# Mutating a minibinder against a HEAT repeat protein

The target is a HEAT repeat domain-containing protein.

Target sequence: MSNEDKEKHDAVGSPHFDSATSEEKQESLRQIIELHDPELTAQVLALGMNTYEEDLVRIEAWRALGMAGTSPLLSNIREAAGQLVRNPEEDEDVQIYALLALALLPVTEVEIRLAQEVIESEAFILVQSAAFDIVKANKHLPHAVLALESLQTHPDFGASAARELQSISGRDD

Starting minibinder: MSVEEFLEFPNALLELRDLFKRTGFTPAKREAFREFFKQQARESDDPVFSPPFLRTLIAWYKENFV

Co-folded model of the target and the binder:
């Protein structure tokens, strides 16, 4: 853990954070560009999961959690995002940003299946779009390729799925 | 503002959230938005959820409901 990570931890983890205004909380969370430390990561995750917290604060927490790919709490983050996304009473904007965080994080076949389930559901089109980003970002996983193949007939995402499959065969990096 | 340029994607989604809240996002508006989204997804080569794609949705929503 770097000295820079410790300084960022003081902003979010400080005694002053809990009494800060919504806007101050958002600004402190926006300063997080990388999450490594498990204690800070747990605090940010608790904010993202807190249904009593302002939606904009929860949204900034999930943006920051997308930077937690090296955190020991990665599996906890993935599980929490799944819980939010499957909860029909949850704020759709929080769901969108939880899915966008998953699109930036290392994921497993579990999150690919979740994303496909969301795309094939009656979820709001922007929630479905965020789920599609998870599949698109993980074409190295066999389940993501299978999901794209299945999605080629989807009325909203079929053309995009076909385009993503074509890019796999044409990639020469 | 220059910060806004670096945050274009998250700001576009937050702008949609704000528009939906300010105008009342009724089932009818929600369905109309979905249909326009589908039309843009078919017609545009821009990636779904890209900043230009989202800006088109914002402009359309403002024109029709604001």
């Amino acid at each position: 853990m770097s000295n820079e990570d410790k300084e960022k931890h003081d902003a979010v983890g400080s005694p002053h954070f809990d009494s800060a205004t919504s806007e101050e909380k958002q600004e402190s969370l926006r300063q997080i560009i990388e999450l490594h430390d498990p204690e800070l990561t747990a605090q940010v995750l608790a904010l993202g999961m807190n249904t009593y917290e302002e939606d904009l604060v929860r949204i900034e927490a999930w943006r920051a959690l997308g930077m937690a790919g090296t955190s020991p709490l990665l599996s906890n983050i993935r599980e929490a995002a799944g819980q939010l996304v499957r909860n029909p009473e949850e704020d759709e904007d929080v769901q969108i940003y939880a899915l966008l965080a998953l699109a930036l994080l290392p994921v497993t076949e579990v999150e690919i299946r979740l994303a496909q389930e969301v795309i094939e559901s009656e979820a709001f089109i922007l929630v479905q779009s965020a789920a599609f980003d998870i599949v698109k970002a993980n074409k190295h996983l066999p389940h993501a390729v299978l999901a794209l193949e299945s999605l080629q007939t989807h009325p909203d995402f079929g053309a995009s799925a076909a385009r993503e499959l074509q890019s796999i065969s044409g990639r020469d990096d | 503002m220059s910060v806004e340029e670096f945050l274009e994607f998250p700001n576009a989604l937050l702008e949609l959230r704000d528009l939906f809240k300010r105008t009342g996002f009724t089932p009818a508006k929600r369905e109309a938005f979905r249909e326009f989204f589908k039309q843009q997804a078919r017609e545009s080569d821009d990636p779904v959820f890209s900043p230009p794609f989202l800006r088109t949705l914002i402009a359309w929503y403002k024109e029709n409901f604001v």

Every structure, gain, loss and tie described here is a computational estimate, not a measurement.

Round 1. The F9E/R34S variant is predicted to bind far better than the start and becomes the current lead. Binder position 9 stops packing on target L100 and puts a negative charge near target D133, while position 34 loses its salt bridge to target D156. Neither change explains the gain. Binder L13 and L14 add contacts with target L126 and Y97, respectively, so the first helix may sit better.

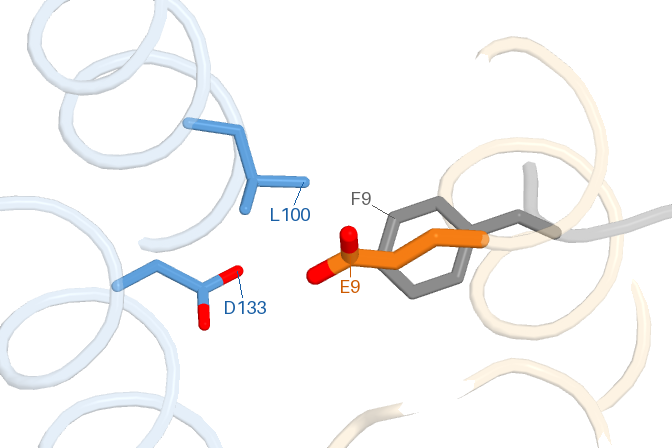
F9E beside target L100 and D133, with the old side chain gray, the new one orange and target residues blue. Throughout, dashed lines are the polar contacts of just the one model drawn; only those that persist from model to model count as bonds in the text.

Round 2. Mutations E9A/K21R send predicted affinity down, so the current lead stays. Binder A9 removes the like-charge pairing with target D133 but makes no lasting contact, and R21 gains a salt bridge to target D55. Both look helpful electrostatically, leaving the drop unexplained.

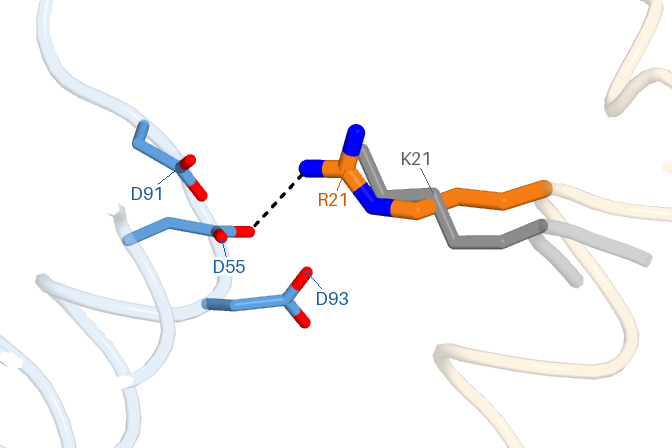
K21R near target D55, D91 and D93.

Round 3. With F20A/F37Y installed, the binder is expected to prove inferior, and the pair is dropped. Binder Y37 keeps its packing and adds a hydrogen bond to target S129, but A20 no longer reaches target L126. Losing that hydrophobic contact is the likelier cause, though the mutations are not tested separately.

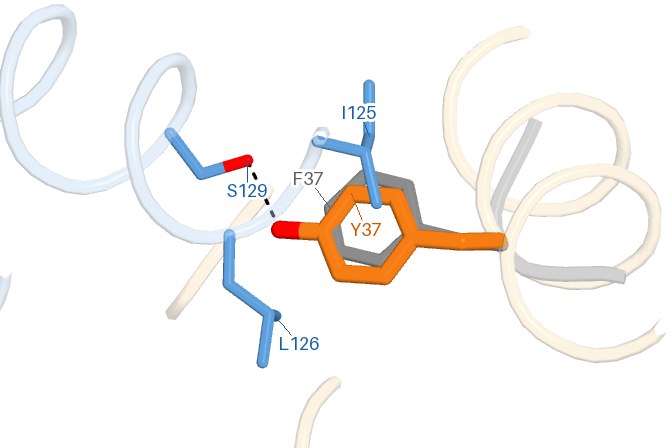
F37Y with target I125, L126 and S129.

Round 4. The P10F/F49G mutant is predicted to enhance affinity and becomes the current lead. Binder P10 offered a backbone hydrogen bond to target Y97, whereas F10 lies against target I59, E60, R63, Y97 and L100. Binder G49 gives up packing on target L126, S129 and A130, while binder M1 and V3 pick up contacts. The new ring plausibly fills space that proline left open, but either mutation could contribute.

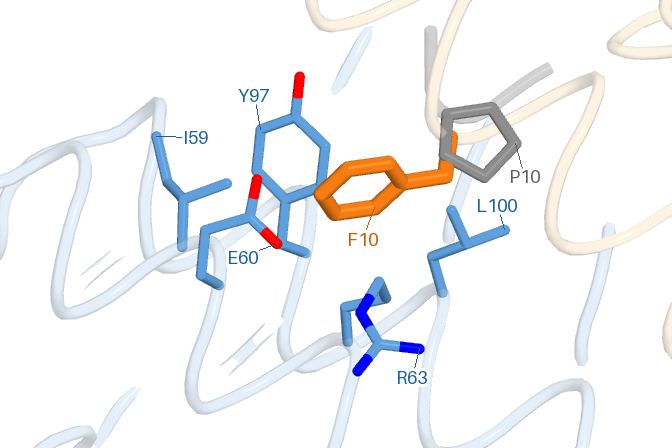
P10F among target I59, E60, R63, Y97 and L100.

Round 5. For F10R/D46T, modelled binding is about the same, and the current lead holds. Binder R10 trades some packing for a salt bridge to target E60, but also approaches the positive target R63, so the effects may cancel. Binder position 46 only grazes target R163 either way.

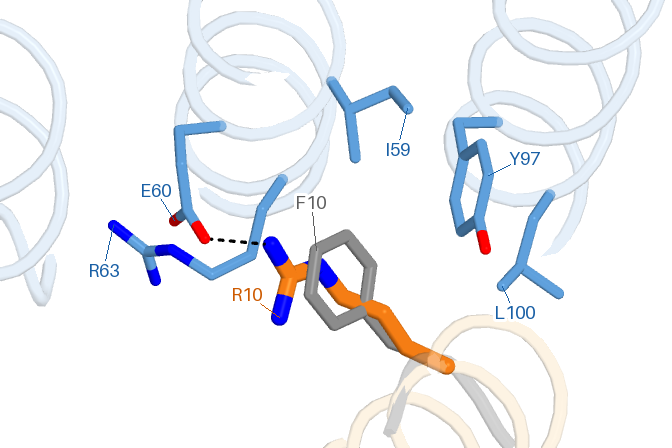
F10R among target I59, E60, R63, Y97 and L100.

Round 6. Mutations L14K/K38R leave predicted affinity flat and are not kept. Binder K14 retains the backbone hydrogen bond to target Y97, adding packing and a salt bridge to target E60, perhaps offset by repulsion from the target's own R30. Binder R38 preserves the salt bridge to target D156 but loses contact with I125.

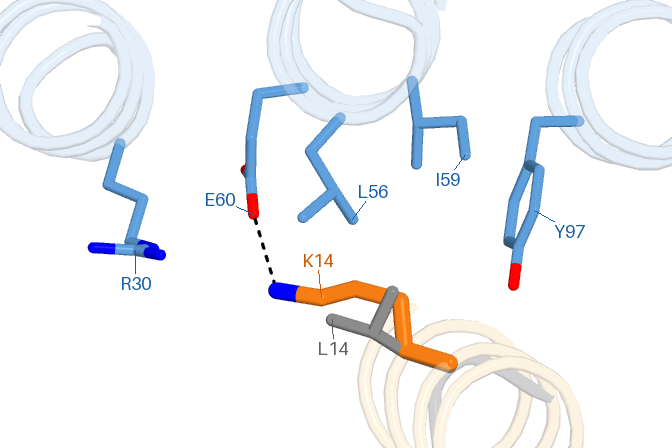
L14K with target R30, I59, E60 and Y97.

Round 7. With R17K/K38R installed, the binder is expected to be equivalent to the current lead, which stays. Like arginine, binder K17 bridges target D55 and D93, and R38 again pairs with target D156. These acidic sites appear to accept either positive side chain.

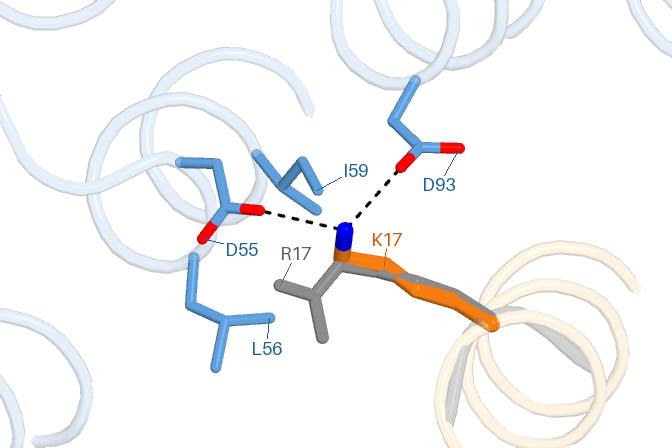
R17K with target D55, L56, I59 and D93.

Round 8. The R17F/S44D mutant is computed to be affinity-neutral and is set aside. Binder F17 exchanges both salt bridges for packing on target D93, I96 and Y97, while D44 turns a glancing contact with target R163 into a salt bridge. Either addition might compensate for the lost charge pairs.

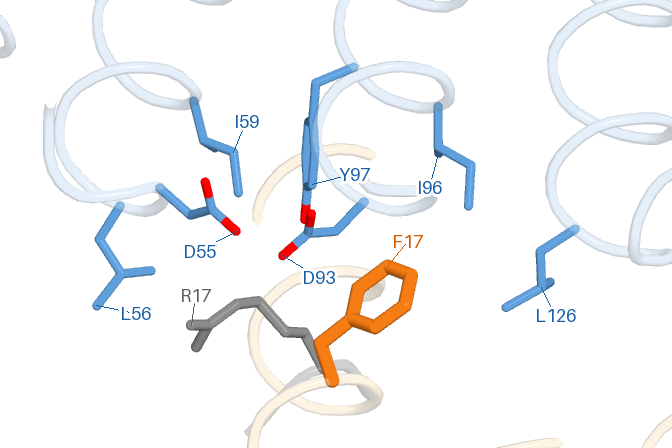
R17F with target D55, D93, I96 and Y97.

Round 9. The E9I/P52A variant is predicted to bind no differently, so it is not adopted. In the current lead, binder E9 packs on target L100, and I9 does the same without a charge near target D133. That repulsion therefore seems to cost little. Binder position 52 has no stable target contact before or after.

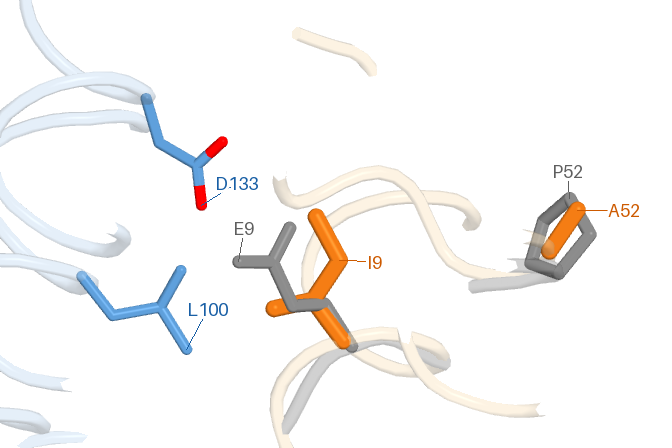
E9I/P52A, with target L100 and D133.

Round 10. Under K21L/G49K, predicted affinity stays level and the current lead remains. Where glycine hardly reached the target, binder K49 hydrogen-bonds to S129 and forms a salt bridge with D133. However, neighbouring binder V48 loses its packing on target F157 and S160, possibly cancelling the benefit. Binder L21 sheds only marginal contacts.

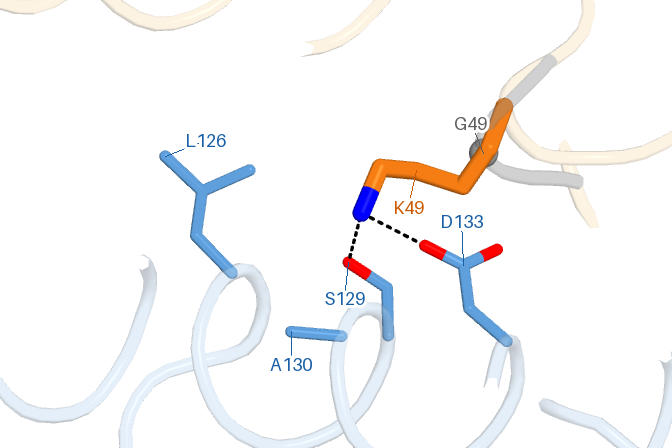
G49K beside target L126, S129, A130 and D133.

Round 11. With F6W/R30W installed, the design is expected to bind equally well, and neither mutation is kept. Binder W6 retains phenylalanine's contacts, reaches target G66 and hydrogen-bonds to the backbone of target L100. Binder W30 stays against target F124 but loses the salt bridge to E92, which may balance those gains.

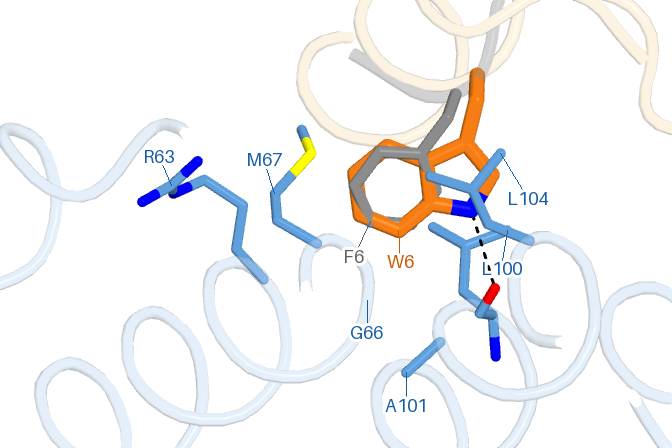
F6W among target R63, G66, M67, L100 and L104.

Round 12. The R30F/V48W mutant is predicted to reduce affinity and is dropped. Binder F30 keeps target F124 but loses E92, a loss tolerated in the previous round. The bulky W48 extends to target I125 and S129, while binder F37 loses contact with target S129 and F157. This suggests that tryptophan crowds its neighbour.

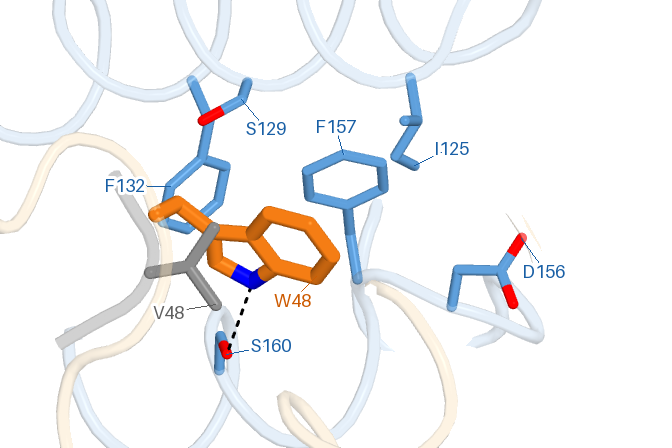
V48W with target I125, S129, F132, F157 and S160.

Round 13. For F37H/K38R, computed binding is essentially unchanged, as is the current lead. Binder H37 holds on to target I125 but lets go of L126, S129 and F157, while R38 maintains the bridge to target D156. Phenylalanine's broader packing at position 37 appears dispensable.

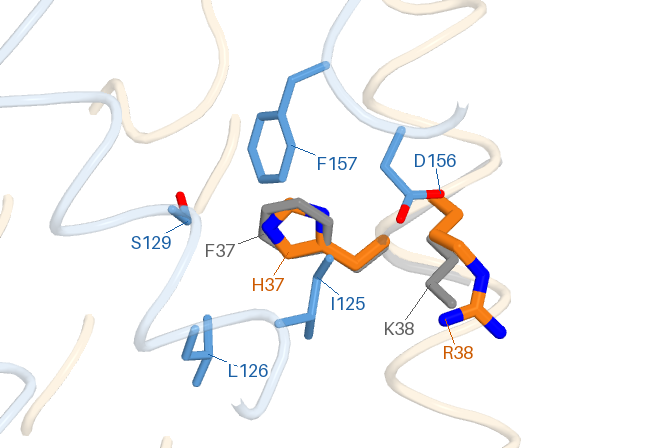
F37H/K38R with target I125, L126, S129, D156 and F157.

Round 14. Mutations F25V/F33D send predicted affinity sharply down and are rejected. Binder F25 rested on target F124, and F33 covered target F124, I125 and L126. Neither replacement keeps a steady contact, and binder L13 and F20 also lose target L126. Stripping both rings from a hydrophobic patch, with a charge replacing one, probably explains the fall, though each mutation's share is unknown.

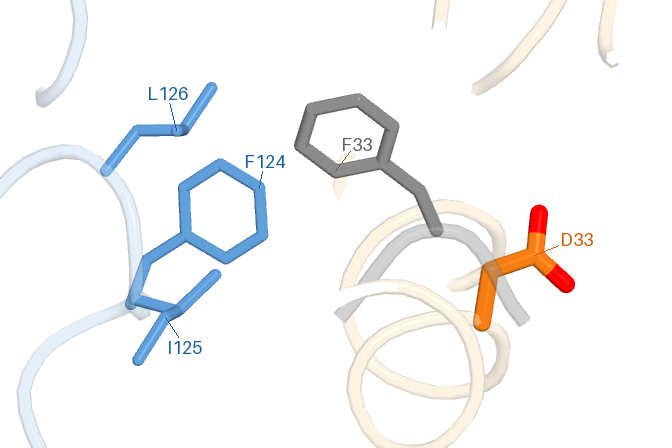
F33D beside target F124, I125 and L126.

Round 15. With R30N/F37W installed, the binder is expected to match the current lead, which is retained. Binder N30 still touches target F124 without bridging to E92, and W37 keeps target I125, S129 and F157 but not L126. Both positions seem tolerant, although a new salt bridge from binder K21 to target D93 may help.

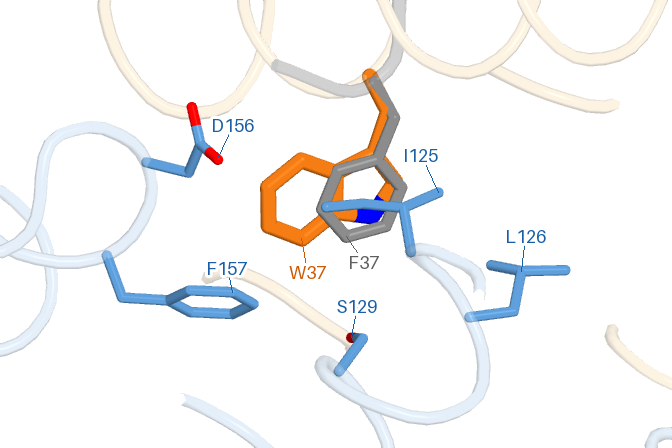
F37W with target I125, L126, S129 and F157.

Round 16. The M1S/F6Y mutant is modelled as affinity-neutral and is not carried forward. Binder S1 abandons methionine's packing on target L100, A103 and D133. The hydroxyl-bearing Y6 adds hydrogen bonds to the target backbone at W62 and R63, plus packing on G66 and A101, possibly an even trade.

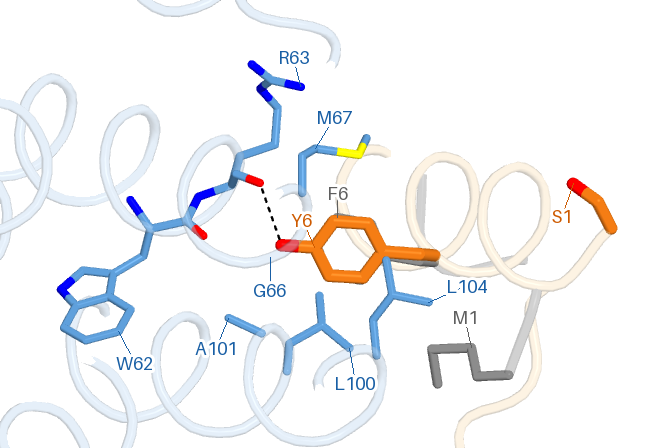
M1S/F6Y with target W62, R63, M67, L100 and L104.

Round 17. The F37N/A41Q variant is predicted to bind about as well, leaving the current lead in place. Binder N37 keeps only target I125. Where alanine made fleeting contacts, binder Q41 packs against target F157 and hydrogen-bonds to S160, perhaps covering some of the vacated surface.

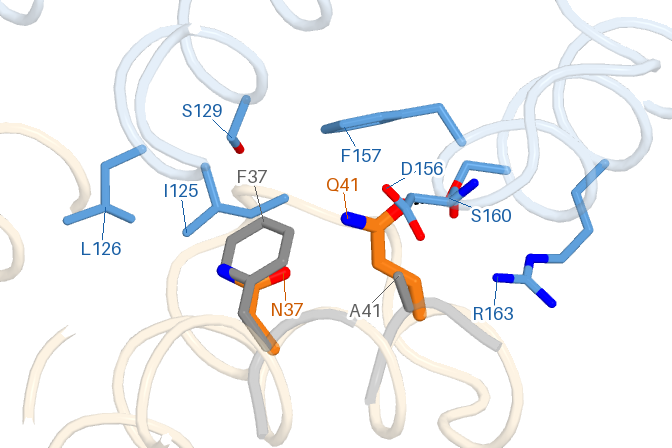
F37N/A41Q with target I125, L126, S129, F157 and S160.

The best design overall comes from round 4. It carries F9E/P10F/R34S/F49G, has a confidently modelled interface and is predicted to bind far better than the start.

Final sequence: MSVEEFLEEFNALLELRDLFKRTGFTPAKREAFSEFFKQQARESDDPVGSPPFLRTLIAWYKENFV

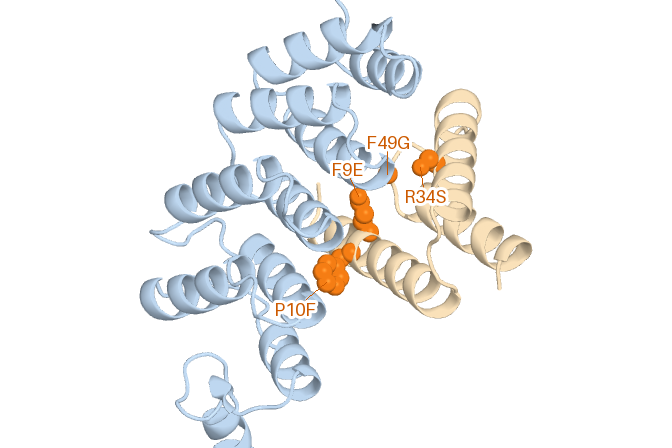
The final complex, with the target pale blue, the binder pale orange and side chains that differ from the start as orange spheres.

The predictions favor hydrophobic cover on two parts of this target. Binder F20, F25 and F33 meet the target's F124, I125 and L126 patch, and both paired mutations that remove rings here lower predicted affinity. Along the first helix, binder F6, F10 and L13 supply large side chains for the surface around target M67, Y97 and L100, although a variant with R10 scores similarly.

Binder R17, R30 and K38 complement the target's acidic residues, but variants lacking the bridges at 17 or 30 can hold level, and those adding salt bridges bring no predicted gain. Binder position 37 accepts several side chains, and the favored design has small residues at 34 and 49. The predictions argue against shrinking or charging the aromatic cluster at binder positions 20, 25 and 33 and, more tentatively, against a bulky replacement for binder V48.